# Editing a minibinder against the small subunit of nitrite reductase

The target is the small subunit of nitrite reductase [NAD(P)H] from Gammaproteobacteria.

Target sequence: MTTTTNKAWRTICKATELVKDSGISALIANSAGEDEQIAIFHIPNSEEKIYAVGNYDPIGQANVLYRGLVGCIDDEPVVSSPLYKQHYSLKTGRCLQEDQTIAVYDIRIENEQVQLFY

Starting binder: MSEEDKLTEIEILLAMAAVEDFMLRVLRKAKKPSLYSGENGGAGYTIKLKKPEVIEGFTKFVKERYTPKQVEIYLKFIKQNPDYIVRLFRND

The predicted pose of the binder on its target:
């Protein structure tokens, strides 16, 4: 029986695993029991400081977004895909150049733990 | 590494993604993977591509999921990068 659980804050790793101005990749099992790859970005100089989005680049069709370059366009924090340079908002998941959207997750640092809400 | 076997930057990135996709499936099954990096604390795992069982498993994985052209590229990547190391995280 595939377990379906209520959403909760769940620990991914210690905050010491974060890489400043860069991404890390994590695997989670969502509420339907399906695997999802998550890209987590630590941007200390941004408003929200830490962001979580889907790792899958729908345009490049590969799980690569954690390797992307983080930046800021018109005060919007973005990650630029390493494949074809699409910019995805880390706040909304919208691609700035095309009509594509990636998942966005609530994330926080609590008690030196990186926690994702899922 | 031979110049005639050189992979493009895009091909390398896609191959890395395919390796990572495979490794995450392996880690999902493992309770205590033997390839842990030796760093204390955390769910991070380090996996080396040069082990024969990893190469064989990856070969089967990509042949089941990718086009013949992609398979050729991904197998070339692991042949050229036997010391490739990836650190991956998972929830409990």
């Amino acid at each position: 029986m595939t377990t379906t659980t209520n959403k909760a804050w769940r620990t991914i790793c210690k905050a010491t695993e974060l890489v400043k101005d860069s991404g890390i990749s994590a695997l989670i099992a969502n509420s339907a029991g399906e695997d999802e790859q998550i890209a987590i970005f630590h941007i200390p100089n941004s408003e929200e400081k830490i962001y979580a989005v889907g790792n899958y680049d729908p345009i490049g069709q590969a799980n690569v977004l954690y390797r992307g370059l983080v930046g800021c366009i018109d005060d919007e924090p973005v990650v630029s895909s390493p494949l074809y340079k699409q910019h995805y908002s880390l706040k909304t998941g919208r691609c700035l150049q095309e009509d594509q959207t990636i998942a966005v997750y609530d994330i926080r640092i609590e008690n030196e733990q990186v926690q994702l809400f899922y | 590494m031979s110049e005639e076997d050189k992979l493009t930057e895009i091909e390398i990135l896609l191959a890395m993604a395919a390796v990572e996709d495979f490794m995450l499936r392996v880690l999902r099954k493992a309770k205590k993977p033997s390839l842990y990096s030796g760093e204390n604390g955390g769910a991070g795992y380090t996996i080396k591509l040069k082990k024969p069982e990893v190469i064989e498993g990856f070969t089967k994985f990509v042949k089941e999921r990718y086009t013949p052209k992609q398979v050729e590229i991904y197998l070339k990547f692991i042949k050229q990068n036997p010391d490739y190391i990836v650190r991956l995280f998972r929830n409990d």

All structures and changes in binding described here are predictions, not measurements.

## Step 1: Met16Ile/Ala17Ser/Glu20Val

In the binder's first helix, Met16 rests against target Arg67, Ala17 grazes target Ala62, Asn63 and Val64, and Glu20 forms a hydrogen bond with target Tyr66 and a salt bridge with Arg67. What happens when all three change?

Result: The variant ranks far worse than the starting design, which remains the reference, the best design so far. No reliable binding geometry emerges. Valine cannot make glutamate's polar bonds, which is one plausible cause.

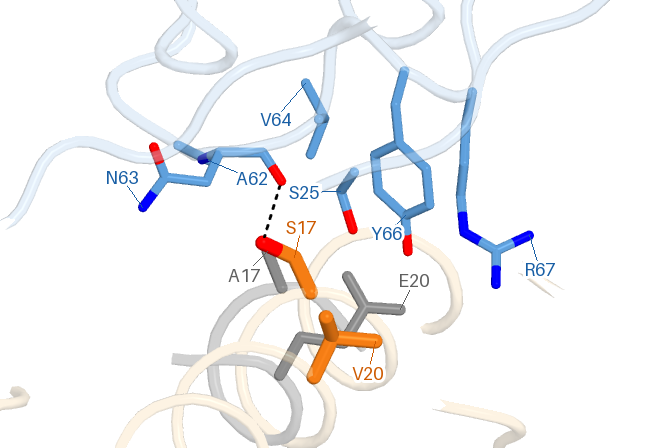
Glu20Val and Ala17Ser near target Asn63, Tyr66 and Arg67, with old side chains gray, new ones orange and target residues blue. Throughout, dashed lines are the polar contacts of just the one model drawn; the text goes by what most predictions agree on, which may be fewer bonds.

## Step 2: Ala17Phe/Arg87Lys

Binder Ala17 sits beside the target's Ala62 to Val64 loop, while Arg87, on the binder's third strand, pairs with target Glu17. How do a ring and a different positive side chain fare?

Result: The pair is predicted to be very harmful, and the binder cannot be placed with confidence. Phenylalanine may crowd the loop, though the lysine could also contribute.

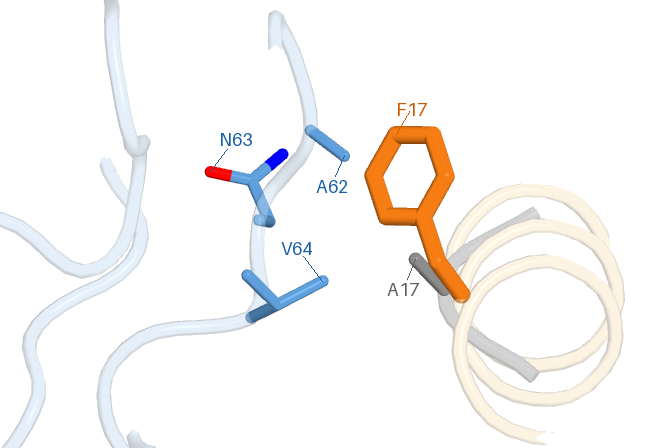
Ala17Phe beside target Ala62, Asn63 and Val64.

## Step 3: Ile10Lys/Glu20Trp/Arg87Lys

Ile10, in the binder's first helix, lies against target Leu83. Binder Glu20 and Arg87 form salt bridges with target Arg67 and Glu17, respectively. What does replacing them do?

Result: The edits are predicted to destabilize the complex greatly, leaving its arrangement uncertain. A charge beside hydrophobic Leu83 and the loss of Arg67's acidic partner are both plausible costs.

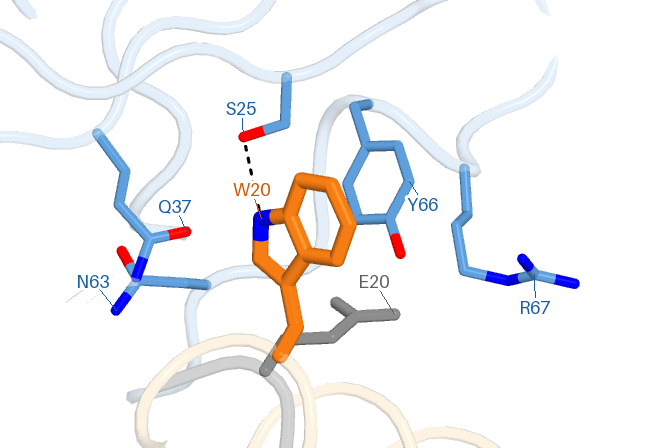
Glu20Trp near target Asn63, Tyr66 and Arg67.

## Step 4: Arg25Lys/Asn91Val

Binder Arg25, in the first helix, has no lasting target contact. Asn91, in the binder's final loop, hydrogen-bonds to target Tyr118 and, backbone to backbone, to target Leu27. How do lysine and valine compare?

Result: The variant ranks better and becomes the reference, carrying both edits forward. Val91 gives up Tyr118, keeps the backbone bond and settles against target Ile12. That hydrophobic contact may explain the gain, although neither edit is tested alone.

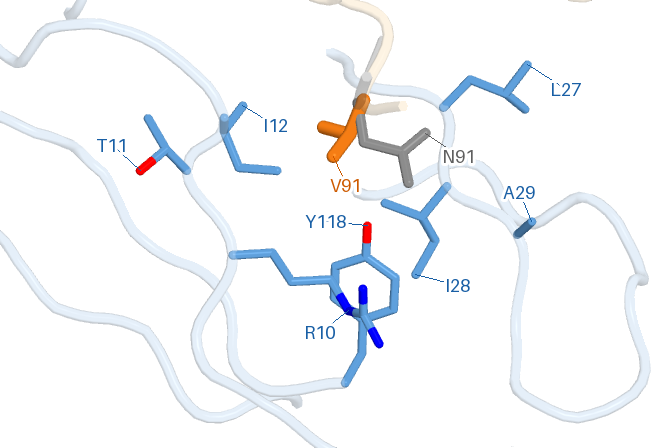
Asn91Val among target Ile12, Leu27 and Tyr118.

## Step 5: Met16Ile/Tyr84Ile/Arg90Asp

Target Arg67 touches binder Met16 and hydrogen-bonds to Tyr84 on the binder's third strand. Binder loop residue Arg90 only brushes target Leu27. What follows from two isoleucines and a charge reversal?

Result: The modelled interaction gets much weaker. Ile16 hardly reaches Arg67, Ile84 loses contact, and Asp90 stays peripheral. Binder Arg87 also loses its salt bridge. Removing two of Arg67's partners may loosen the wider interface.

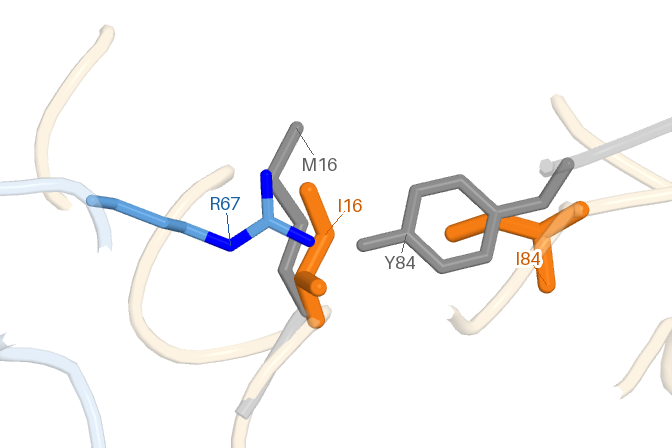
Met16Ile and Tyr84Ile with target Arg67.

## Step 6: Ile10Trp/Arg28Tyr

Binder Ile10 touches target Leu83, and Arg28, farther along the same helix, forms a salt bridge with target Asp35. What do aromatic rings do at these positions?

Result: They are expected to reduce affinity sharply. Trp10 contacts target Leu83 and Tyr84, but Tyr28 has no steady partner. Although binder Lys29 takes over Asp35, binder Asp21 loses its hydrogen bonds and Arg87 its salt bridge. Those losses apparently outweigh the additions.

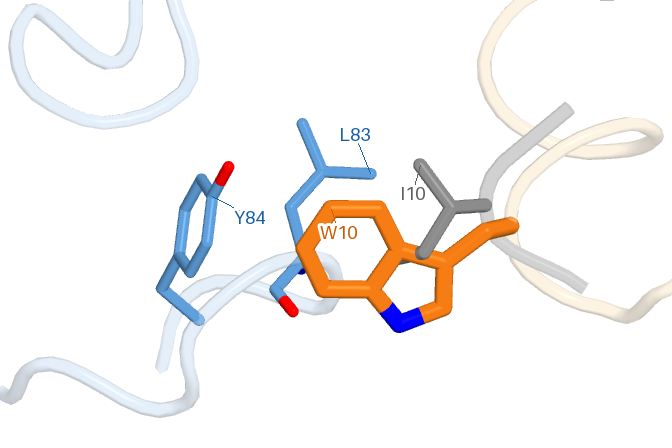
Ile10Trp beside target Leu83 and Tyr84.

## Step 7: Leu24Ile/Arg28Lys

In the binder's first helix, Leu24 nestles against target Leu27 and Gln37, and Arg28 pairs with target Asp35. Do two conservative edits matter?

Result: The variant ranks worse. Ile24 retains both neighbours and Lys28 the salt bridge, yet binder Asp21 loses its bonds to target Gln37 and Asn63. Altered side-chain shapes may change how the helix sits.

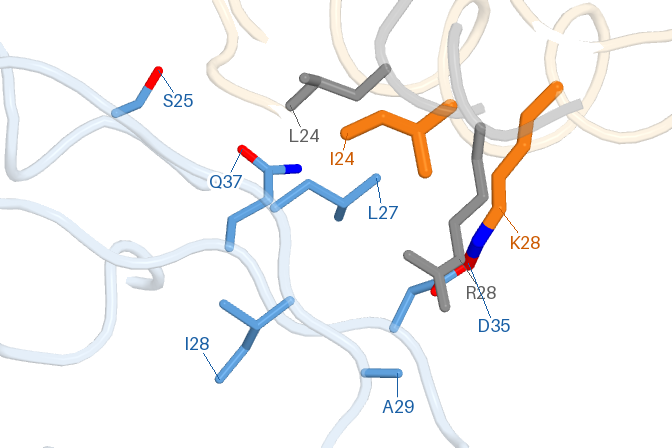
Leu24Ile and Arg28Lys near target Leu27, Asp35 and Gln37.

## Step 8: Ile10Trp/Gly42His/Tyr84Ser

Binder Ile10 meets target Leu83, binder Tyr84 bonds to target Arg67, and Gly42, in a binder loop, has no steady partner. What comes of enlarging two residues and shrinking one?

Result: The combination is predicted to be highly harmful. Trp10 adds contact with the target's own Tyr84, and His42 skims target Glu17. Ser84 lets go of Arg67 and binder Arg87 loses its salt bridge, echoing step 5 and suggesting that binder position 84 helps seat the strand.

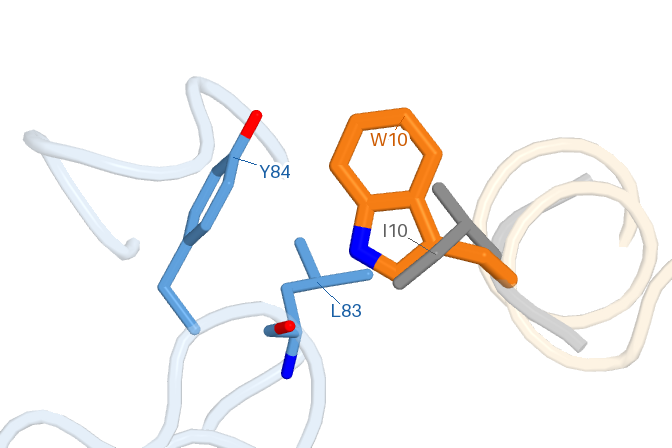
Ile10Trp with target Leu83 and Tyr84.

## Step 9: Arg28Asn/Val91Glu

Binder Arg28 pairs with target Asp35, while binder Val91 touches target Ile12 and bonds to the backbone of target Leu27. What if one charge is removed and another added?

Result: The modelled interaction gets weaker. Asn28 hydrogen-bonds to Asp35, and Glu91 trades valine's contacts for a salt bridge with target Arg10 and a hydrogen bond with target Tyr118. These probably fail to repay what is lost.

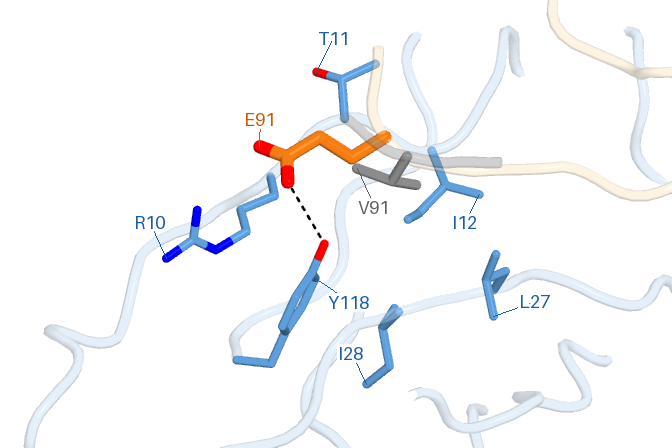
Val91Glu among target Arg10, Ile12, Leu27 and Tyr118.

## Step 10: Asp21Asn/Leu24Ile

Asp21, in the binder's first helix, hydrogen-bonds to target Gln37 and Asn63. Nearby Leu24 touches target Leu27 and Gln37. How do replacements of similar size perform?

Result: A large reduction in affinity is expected. Both positions keep their partners, so the contacts do not explain it. Aspartate's charge may matter beyond simply making those bonds.

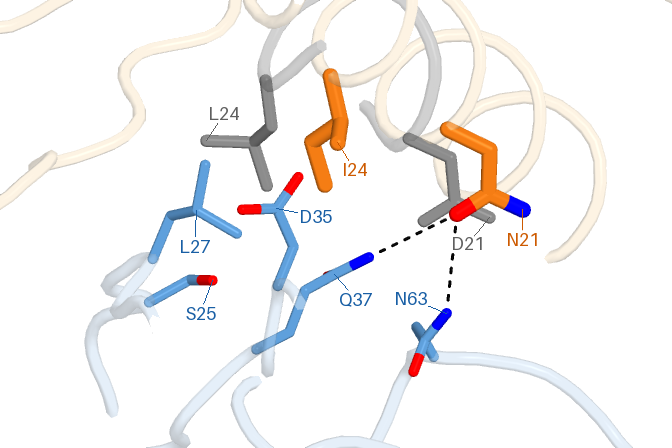
Leu24Ile and Asp21Asn near target Leu27, Gln37 and Asn63.

## Step 11: Leu13Phe/Arg28Glu/Arg87Glu

Leu13, in the binder's first helix, leans on target Pro82 and Leu83. Binder Arg28 and Arg87 pair with target Asp35 and Glu17. What do a ring and two reversed charges bring?

Result: The variant ranks far worse. Phe13 additionally reaches target Arg67, but Glu28 sits near negative Asp35 and Glu87 disengages. The binder shifts, and its Phe89 loses contacts, including a backbone bond to target Leu27. Charge repulsion is a likely contributor.

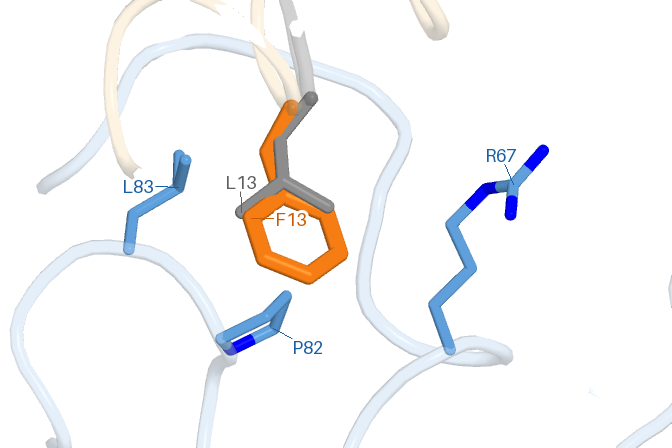
Leu13Phe beside target Arg67, Pro82 and Leu83.

## Step 12: Leu24Val/Ser34Glu/Leu88Met

Binder Leu24 contacts target Leu27 and Gln37. Ser34, in a binder loop, has no steady partner, and Leu88, on the third strand, just grazes target Ser25. How does this combination fare?

Result: It is predicted to stabilize the complex greatly, and all three edits enter the reference. Val24 keeps only Leu27, while Met88 lies against target Ala26, Leu27 and Gln37. Flexible methionine may fill room freed by the smaller valine, though the individual contributions are unknown.

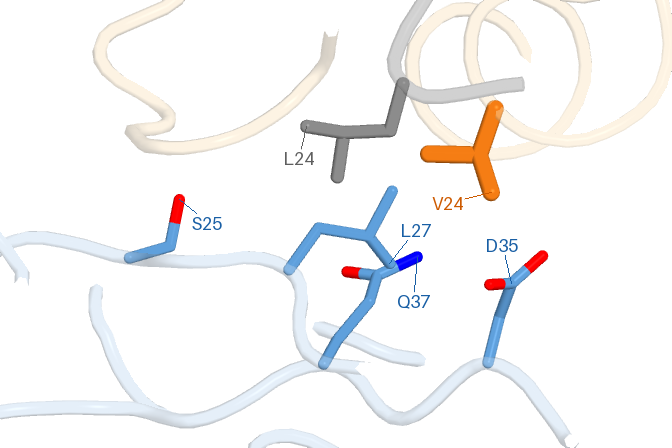
Leu24Val near target Leu27 and Gln37.

## Step 13: Ala43Gly/Tyr84Phe/Ile85Ser

Binder loop residue Ala43 lightly touches target Glu17. On the binder's third strand, Tyr84 bonds to target Arg67 and Ile85 has no lasting target contact. What does trimming all three do?

Result: The edits are predicted to be harmless but offer no clear gain, so the reference stays. Phe84 only brushes Arg67, and the other two make no steady contact. Tyrosine's hydrogen bond seems dispensable; given steps 5 and 8, its ring may matter more.

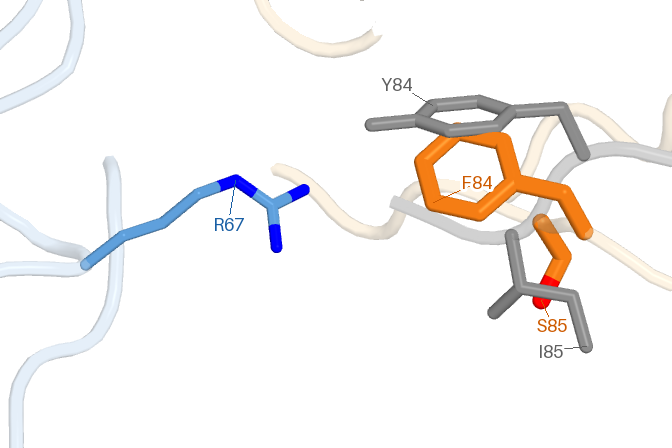
Tyr84Phe and Ile85Ser with target Arg67.

## Step 14: Ser37Val/Val86Trp

Ser37, on the binder's first strand, has no steady target partner, and Val86, on the third, scarcely meets target Tyr66. What does added hydrophobic bulk achieve?

Result: The pair is expected to reduce affinity. Neither new residue engages the target, and binder Glu20 no longer lies snugly against Tyr66. Any cause is probably indirect.

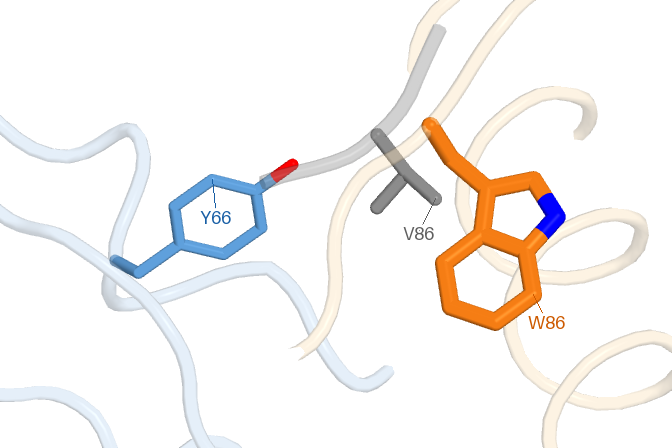
Val86Trp with target Tyr66.

## Step 15: Asp21Asn/Ser37Val/Val86Trp

The same two edits now accompany a change at binder Asp21, the hydrogen-bond partner of target Gln37 and Asn63. Does neutralizing it alter the picture?

Result: This variant ranks far worse than the reference, with no dependable placement on the target. Only Asp21Asn separates it from step 14, pointing to the lost carboxylate as the extra cost.

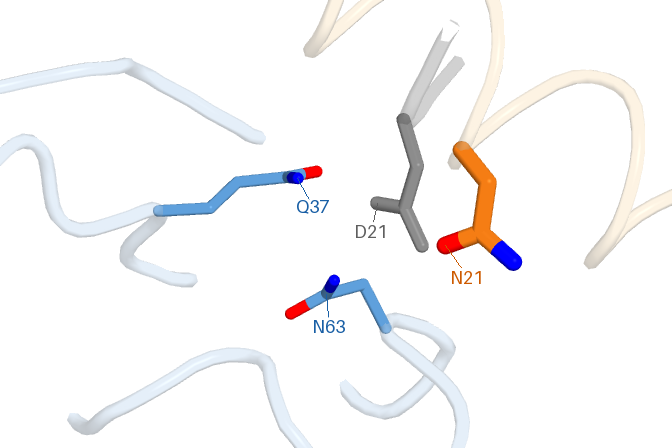
Asp21Asn near target Gln37 and Asn63.

## Step 16: Arg87Phe/Met88Ala/Phe89Tyr

On the binder's third strand, Arg87 bonds to target Glu17 and Ser25, and Met88 touches target Ala26, Leu27 and Gln37. Neighbouring Phe89 rests on target Cys13, Glu17 and Ile24, with backbone bonds to Ser25 and Leu27. What happens when this stretch is rewritten?

Result: The modelled interaction gets far weaker. The salt bridge and backbone bonds disappear. Phe87 makes only glancing contacts, while Ala88 meets target Ile24 and Tyr89 meets Leu27, suggesting that the strand has slipped.

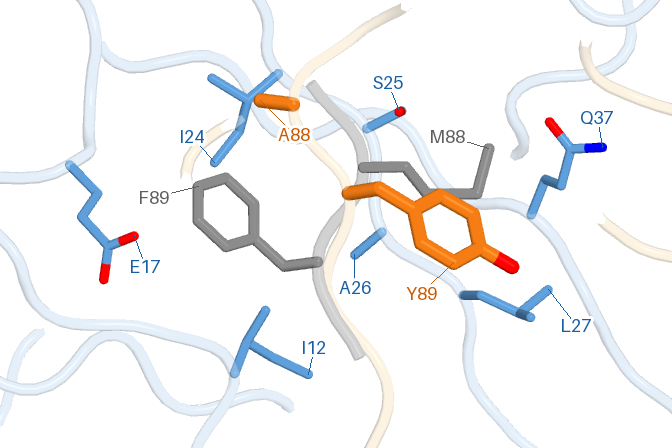
Phe89Tyr and Met88Ala near target Glu17, Ile24, Ala26 and Leu27.

## Step 17: Asp21Asn/Val86Trp

Binder Asp21 bonds to target Gln37 and Asn63, and binder Val86 skims target Tyr66. How do their edits fare with binder Ser37 left intact?

Result: They are predicted to destabilize the complex severely, and no trustworthy arrangement is found. Ser37Val is therefore unnecessary for a large loss, and suspicion again falls on Asp21Asn.

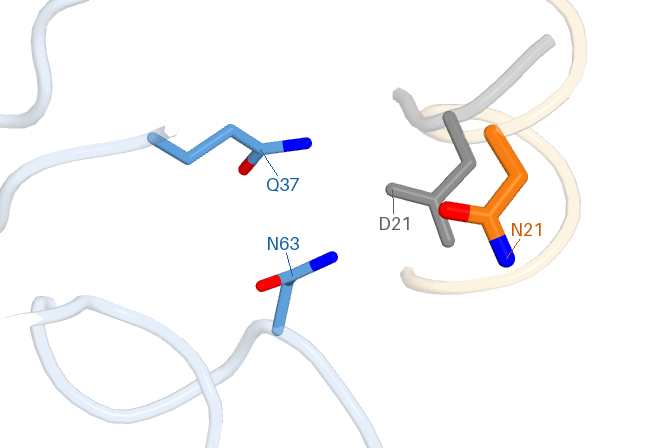
Asp21Asn near target Gln37 and Asn63, with the variant laid onto the earlier design's pose.

## The final design

The best design comes from step 12. It carries Leu24Val/Arg25Lys/Ser34Glu/Leu88Met/Asn91Val, ranks far better than the start and has a confidently predicted interface.

Final binder: MSEEDKLTEIEILLAMAAVEDFMVKVLRKAKKPELYSGENGGAGYTIKLKKPEVIEGFTKFVKERYTPKQVEIYLKFIKQNPDYIVRMFRVD

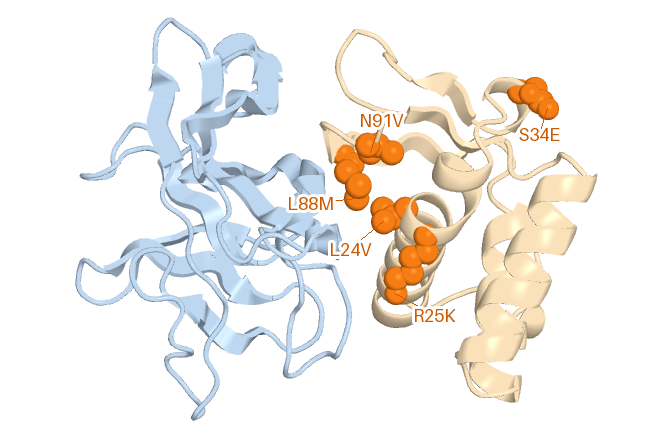
The final complex, with the target pale blue, the binder pale orange and side chains that differ from the start as orange spheres.

## What this target wants from a binder

Along the binder's first helix, the predictions favor hydrophobic Ile10, Leu13 and Leu14 around target Leu83, and Met16 against target Arg67. They also favor acidic Glu20 facing target Tyr66 and Arg67, acidic Asp21 facing target Gln37 and Asn63, and Arg28 opposite target Asp35.

On the binder's third strand, they favor an aromatic ring at 84, Arg87 opposite target Glu17, and Phe89 with its backbone paired to target Ser25 and Leu27. The preferred design also combines small Val24 with flexible Met88 around target Leu27, and has valine at 91.

The predictions argue against neutralizing binder Asp21, replacing the salt-bridging residues, rewriting positions 87 to 89 wholesale, or adding large rings at 10, 17 or 86. Most of these warnings rest on combined edits, with the clearest single-position evidence at Asp21.